# Substitutions in a nanobody against a DUF7716 protein

The nanobody covers an acidic surface of the DUF7716 domain-containing protein from Gottfriedia acidiceleris, where aspartates and glutamates in loops and helices lie among hydrophobic side chains.

Target: MKNLVELRDLLINTSDFQWNDSLFLPNGEKWDLNSSCYLFDIDELDDNEEIPNFAVENNYCYVLNVADIQDIVVNVKQQRAECSES

Starting binder: QVQLQESGGGLVQPGGSLRLSCAASGRISRFYSMGWFRQAPGKGREFVASIALINDSIDYTDSVKGRFTISRDNAKNTMYLQMNNLKPEDTATYYCARGVSNFLRRDSSEYDHWGQGTQVTVSS

Folding the sequences together gives this model.
């Protein structure tokens, strides 16, 4: 089960993860390779839910879909991934 | 699971207008994007427009800028394409699609759910 993984593992072993999952990271923190990633298929949410309960309860924010992360890792030289906040 | 259905196509004179609708069978998460593509006979699918649902950012192919407007109504789970000043080269089957990314993508391979298409014919 890949509900919680380190960001390092997601980036190094990206092909082992479901492309149709979305990535959530702890809000209000600077992220690094040790950050706890929550992966969840948002198609499994009820129509009245925007993000999974784990993300609500633990203050995780949406970052990217895993499909985009896989594209970045395989096909594009990349800088660090960031959650843009204002 | 999500099913998309286009409607609103038809026959129209050059210079005319049509409004296409893309109805989804349920709510589409704001972490996806949606797009419009078209396919003329004997050609591949061509990107027309896309919208990122998280922030309503929009991308149009150059040939439709200023003439087509993409929009959506979240309460109705429906995306729209308003097509004004139609030209014969706009004749095609128009498809709506859900993108796997929350970024704006032009490649049809980046879309995982497709409607059945609606025919738009602009006759001289």
């Amino acid at each position: 089960m890949k509900n919680l993984v380190e960001l390092r593992d997601l980036l190094i072993n990206t092909s082992d993860f479901q492309w149709n999952d979305s990535l959530f990271l702890p809000n209000g923190e600077k992220w690094d390779l040790n950050s706890s990633c929550y992966l969840f298929d948002i198609d499994e949410l009820d129509d009245n839910e925007e993000i999974p309960n784990f993300a609500v309860e633990n203050n995780y924010c949406y970052v990217l879909n895993v499909a985009d992360i896989q594209d970045i890792v395989v096909n594009v030289k990349q800088q660090r991934a960031e959650c843009s906040e204002s | 699971q999500v099913q998309l259905q286009e409607s609103g196509g038809g026959l129209v004179q050059p210079g005319g207008s049509l409004r296409l609708s893309c109805a989804a069978s349920g709510r589409i998460s704001r972490f996806y994007s949606m797009g419009w593509f078209r396919q003329a006979p004997g050609k591949g699918r061509e990107f027309v427009a896309s919208i990122a649902l998280i922030n309503d950012s929009i991308d149009y192919t150059d040939s439709v800028k200023g003439r087509f407007t993409i929009s959506r109504d979240n309460a109705k789970n429906t995306m729209y394409l308003q097509m004004n000043n139609l030209k014969p080269e706009d004749t095609a089957t128009y498809y709506c699609a859900r993108g796997v990314s929350n970024f704006l993508r032009r490649d049809s391979s980046e879309y995982d759910h497709w409607g059945q298409g609606t025919q738009v014919t602009v006759s001289s």

The binder's CDR1 loop lies over target I42, D43 and E50, while CDR3 reaches target W19, L64 and D68. Numbering is sequential along each chain rather than by an antibody scheme. All structures and binding effects here are computed; none has been measured. Each variant is built from and compared with the parent, the best design so far.

## R27K+D112N

Binder R27 in CDR1 hydrogen-bonds to the backbone of target D47 and E49, and binder D112 in CDR3 rests against target W19. Does R27K+D112N compromise recognition?

Prediction: No, recognition improves, and this variant becomes the parent. K27 only grazes target D47, N112 stays against target W19, and binder S29 and Y32 loosen their contacts. Removing a negative charge near an acidic surface may help, but neither substitution is tested alone.

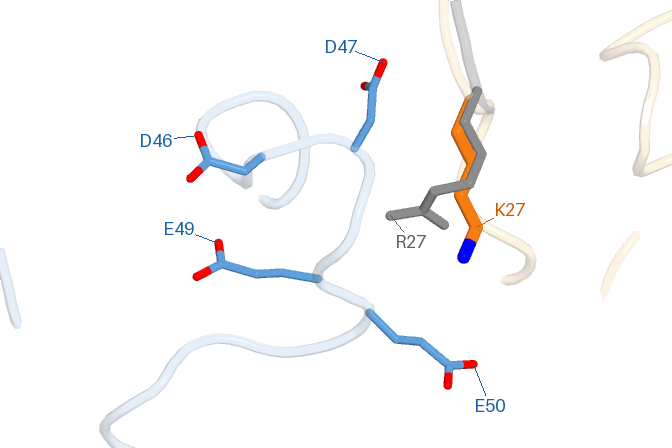
R27K, with the old side chain gray, the new one orange, and target D46, D47, E49 and E50 blue. Throughout, dashed lines are the polar contacts of just the one model drawn; the text follows the consensus of the predictions, so the two can differ.

## F31L

Binder F31 in CDR1 nestles against target I42, I51 and Y62, its backbone hydrogen-bonded to target N65. In which direction does F31L shift affinity?

Prediction: Downward; affinity likely drops sharply. No reliable binding arrangement emerges. Leucine may be too small to replace the ring in this hydrophobic patch.

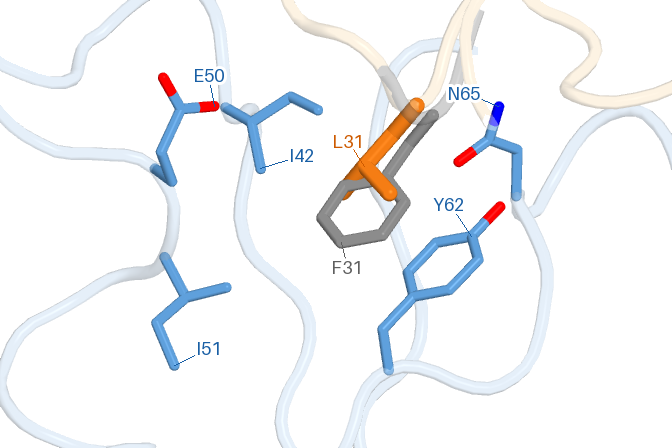
F31L beside target I42, I51, Y62 and N65.

## G26A+S101V

Binder G26 in CDR1 brushes target D47, and binder S101 in CDR3 hydrogen-bonds to target D68. True or false: G26A+S101V favors binding?

Prediction: False; it strongly disfavors binding, leaving the nanobody's placement uncertain. Valine lacks serine's hydroxyl and alanine restricts the backbone, so either could be responsible.

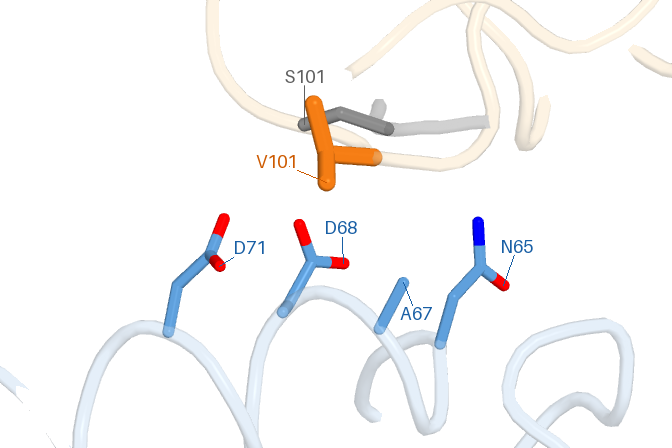
S101V beside target N65, A67, D68 and D71.

## F31I

The parent's F31 sits against target I42, I51 and Y62. What would you expect from F31I?

Prediction: Expect much weaker binding, with no dependable model of the complex. Like leucine, isoleucine is hydrophobic, which suggests that the patch also needs a broad, flat ring.

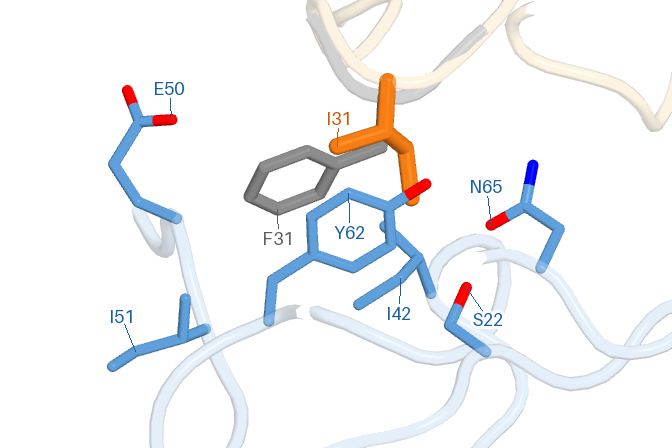
F31I beside target I42, I51, Y62 and N65.

## F103M

Binder F103 in CDR3 lies against target L64 and D68. Is binding preserved in the F103M variant?

Prediction: Yes, essentially preserved, and the parent stays. M103 only skims target L64, so close packing by the ring appears dispensable.

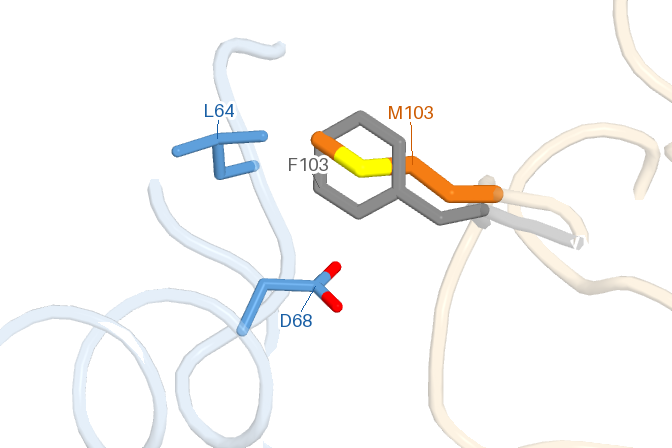
F103M beside target L64 and D68.

## Y32L+S101A

Binder Y32 in CDR1 lightly contacts target N20, D41, I42, D43 and N65, while binder S101 hydrogen-bonds to target D68. Which binds more tightly, Y32L+S101A or the parent?

Prediction: The parent does. The variant's contacts cannot be assigned reliably. Both substitutions remove a hydroxyl near target acids, and either loss might matter.

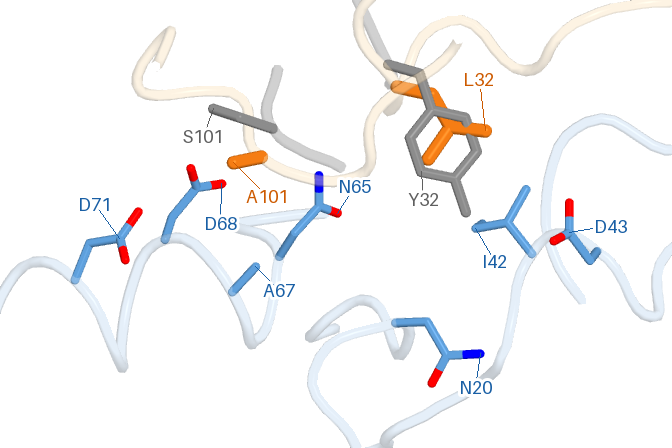
Y32L+S101A beside target N20, I42, D43, N65 and D68.

## I54V+R98N

Binder I54 in CDR2 has no lasting target contact, while binder R98 in CDR3 forms a salt bridge with target D43. Does I54V+R98N compromise recognition?

Prediction: Yes, severely, and no convincing complex forms. Neutral asparagine cannot keep the salt bridge, a plausible cause, although this pair does not isolate it.

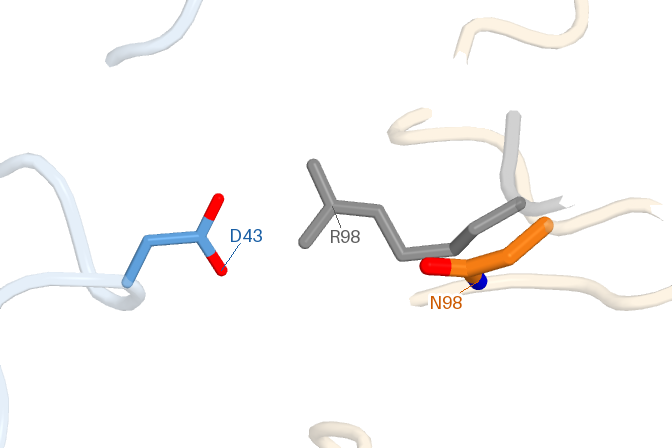
R98N beside target D43.

## R98Q

Binder R98 pairs with D43 on a target helix. Which way does R98Q alone shift affinity?

Prediction: Downward; affinity likely falls steeply, and the binding geometry is unresolved. Glutamine is polar but shorter and uncharged, so arginine's charge and reach probably matter.

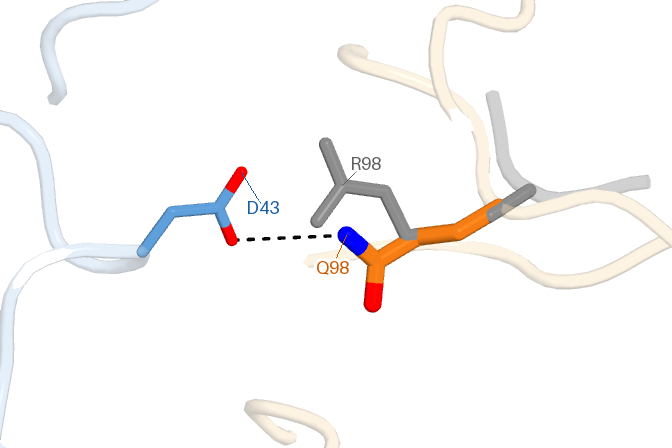
R98Q beside target D43.

## I54L

Binder I54 makes no consistent contact with the target. True or false: I54L favors binding?

Prediction: False; binding is about the same, and the parent is kept. L54 also stays unengaged, which probably explains the tolerance.

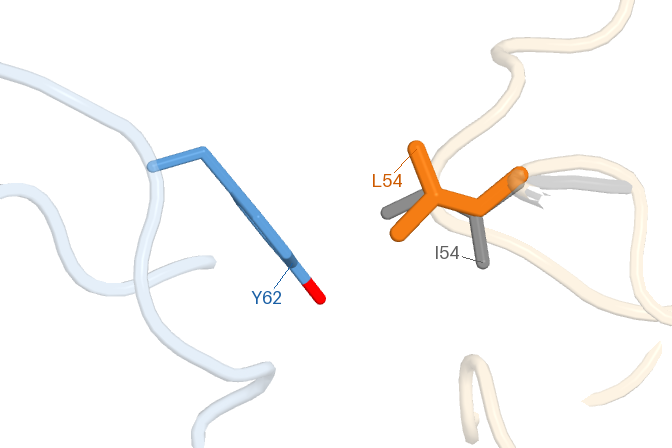
I54L shown with target Y62.

## N102T

Binder N102 in CDR3 hydrogen-bonds to target Y62 and, through its backbone, to target D68. What would you expect from N102T?

Prediction: Expect stronger binding, probably; this variant becomes the parent. T102 keeps the backbone bond but loses the one to target Y62, while binder Y32 settles against target D43. These contacts do not clearly explain the gain, though branched threonine might steady the loop.

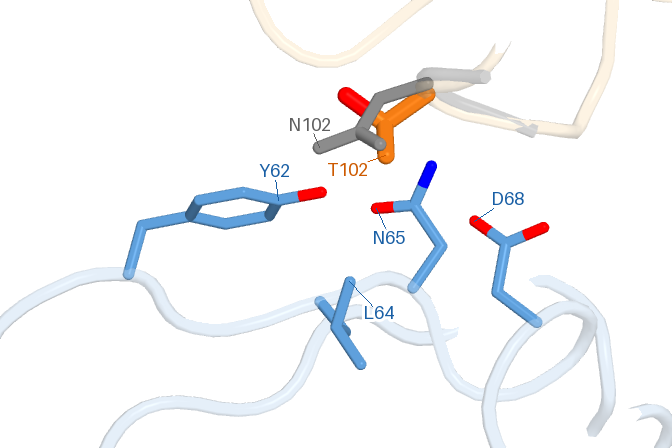
N102T beside target Y62, L64, N65 and D68.

## Y32W

Binder Y32 now rests on target I42 and D43. Is binding preserved in the Y32W variant?

Prediction: No, it is reduced. W32 keeps that packing, reaches target N65 and hydrogen-bonds to target D43, so the contacts do not explain the loss. Covering acidic groups with a larger ring may carry a cost.

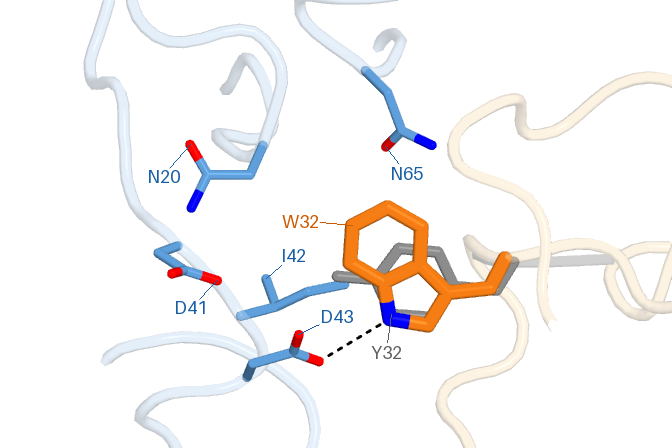
Y32W beside target D41, I42, D43 and N65.

## G26D

Binder G26 sits just within reach of target D47. Which binds more tightly, G26D or the parent?

Prediction: The parent, by a wide margin. The variant cannot be placed with confidence. Aspartate may repel the target's acidic loop, or, as with alanine, a side chain may disturb a turn that needs glycine.

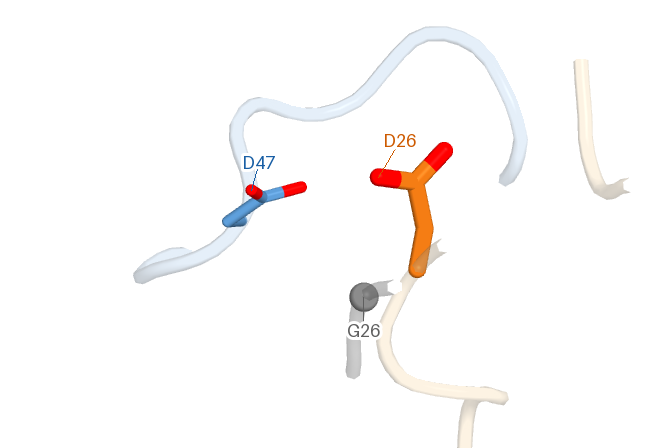
G26D beside target D47.

## S29G+R105K

Binder S29 in CDR1 touches target I42, and binder R105 in CDR3 forms a salt bridge with target D68. Does S29G+R105K compromise recognition?

Prediction: Yes, recognition is compromised. G29 loses its contact, K105 merely grazes target D71, and binder Y32 slips off target D43. Lysine keeps the charge without the bridge, but lost packing could also account for the decline.

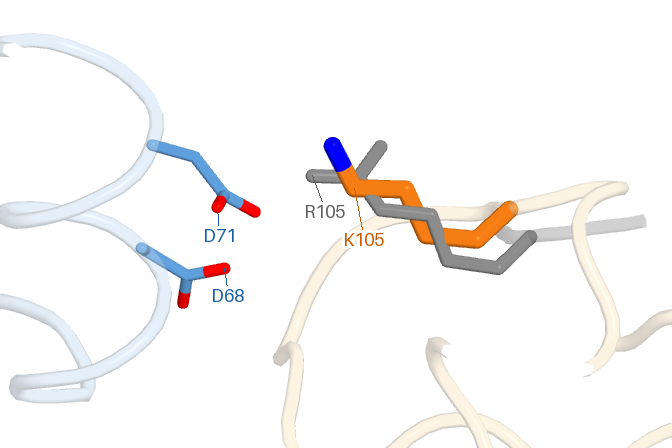
R105K beside target D68 and D71.

## Y32R

The parent's Y32 leans on target I42 and D43. In which direction does Y32R shift affinity?

Prediction: Upward; affinity likely rises greatly, and this variant becomes the parent. R32 forms salt bridges with target D41 and D43, hydrogen-bonds to the backbone of target N20 and still lies against target I42. Elsewhere, binder R105 gains a bridge to target D71, and binder F31 loses target I51. Arginine seems to suit this mixed site, its stem covering hydrophobic surface while its charged tip meets the acids.

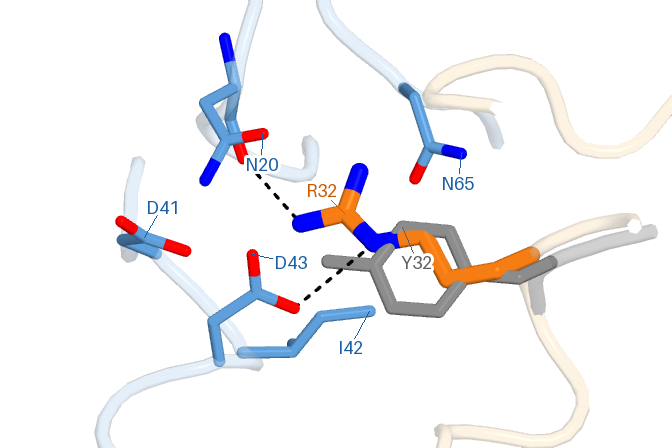
Y32R beside target N20, D41, I42 and D43.

## F103Y

Binder F103 covers target L64 and D68. True or false: F103Y favors binding?

Prediction: False; it strongly disfavors binding. Y103 still contacts target D68 but leaves target L64. Since nonpolar methionine is tolerated in an earlier parent despite little packing, the likelier problem is fitting the added hydroxyl.

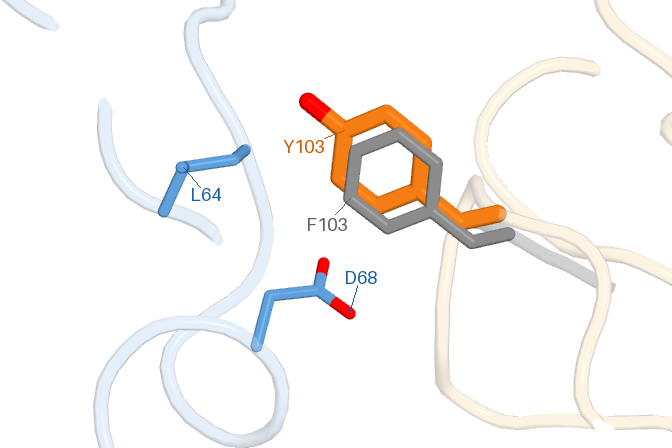
F103Y beside target L64 and D68.

## R32Q

Binder R32 engages target N20, D41, I42 and D43. What would you expect from R32Q?

Prediction: Expect far weaker binding, with no trustworthy arrangement of the partners. Glutamine can hydrogen-bond but cannot form salt bridges, which points to a need for positive charge here.

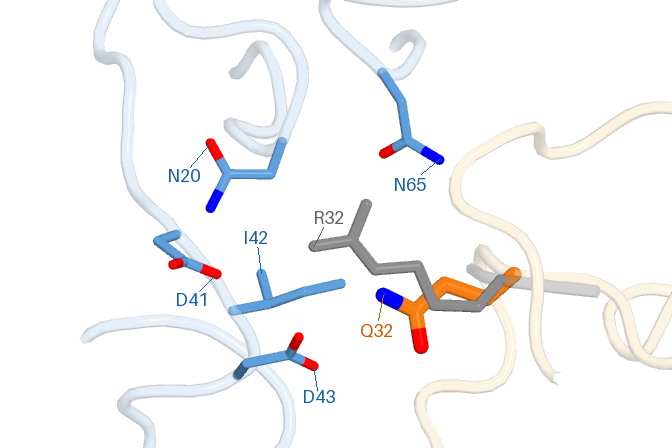
R32Q beside target N20, D41, I42 and D43.

## V100F

Binder V100 in CDR3 fits against target W19 and A67, its backbone hydrogen-bonded to target N65. Is binding preserved in the V100F variant?

Prediction: No, it is greatly reduced. F100 contacts target W19, N20 and N65 but loses the backbone bond. The hydrogen bonds from binder F31 to target N65 and binder R32 to target N20 also disappear, as does binder S29's packing. Binder K27 gains a salt bridge to target E50 and binder F31 regains target I51, without making up the loss. The bulky ring probably pushes both loops out of position.

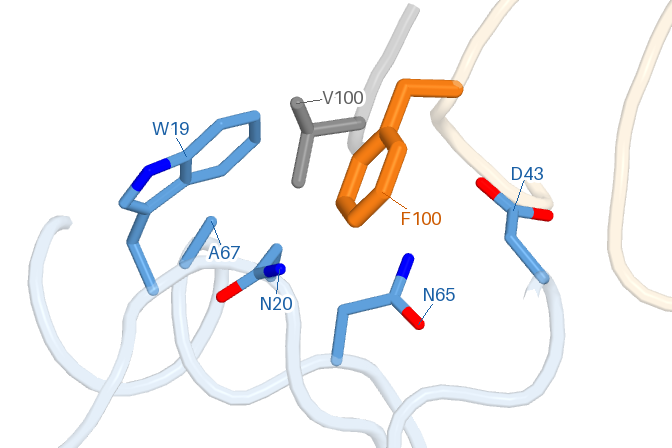
V100F beside target W19, N20, N65 and A67.

## R30H+R32N

In CDR1, binder R30 forms a salt bridge with target E50, and binder R32 pairs with target D41 and D43. Which binds more tightly, R30H+R32N or the parent?

Prediction: The parent, by far. The variant has no well-defined position on the target. Both replacements are shorter and largely neutral, so lost charge pairing at either site could contribute.

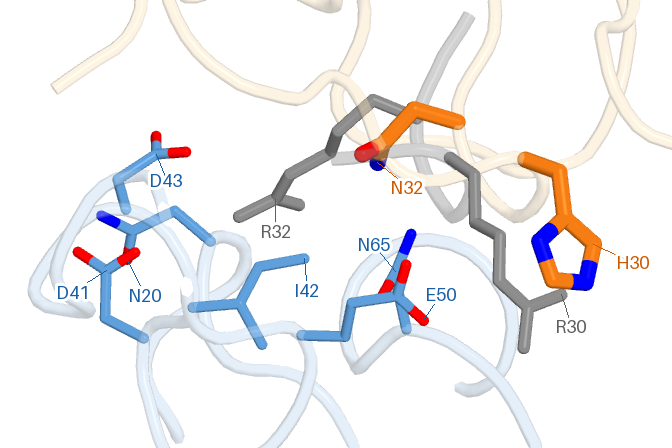
R30H+R32N beside target N20, D41, D43 and E50.

## The design with R27K+Y32R+N102T+D112N

The best design overall carries these substitutions and is predicted to bind far better than the start, with moderate confidence in its modelled interface.

Final binder: QVQLQESGGGLVQPGGSLRLSCAASGKISRFRSMGWFRQAPGKGREFVASIALINDSIDYTDSVKGRFTISRDNAKNTMYLQMNNLKPEDTATYYCARGVSTFLRRDSSEYNHWGQGTQVTVSS

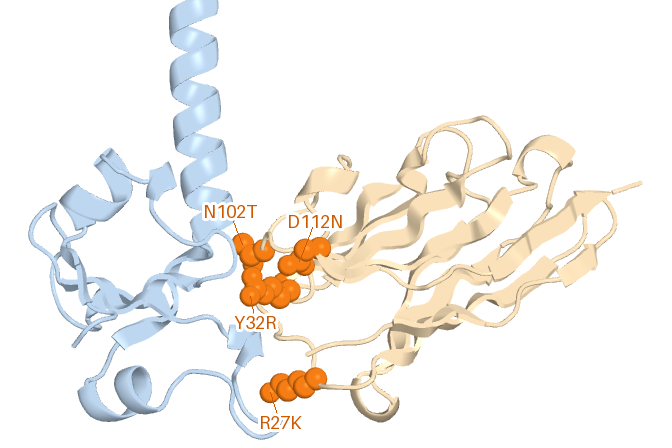
The final complex, with the target pale blue, the binder pale orange and the substituted side chains as orange spheres.

## What does this target want from a binder?

The predictions favor arginines that reach the target's acids: binder R32 at target D41 and D43, and binder R98 at target D43. Binder R30 at target E50 and binder R105 at target D68 and D71 fit the same pattern, though their evidence comes from paired substitutions.

At the hydrophobic contacts, they favor a close fit: an aromatic ring at binder 31 against target I42 and Y62, compact valine at binder 100 against target W19 and A67, and a nonpolar side chain at binder 103 near target L64. The backbones of binder F31 and V100 hold target N65, while binder S101 and T102 hydrogen-bond to target D68. Binder K27 and N112 are supported only as a pair.

In the binder, the predictions argue against neutralizing R32 or R98, replacing F31 with a branched aliphatic residue, putting a bulky ring at 100, adding a hydroxyl to F103, or placing an acid at 26.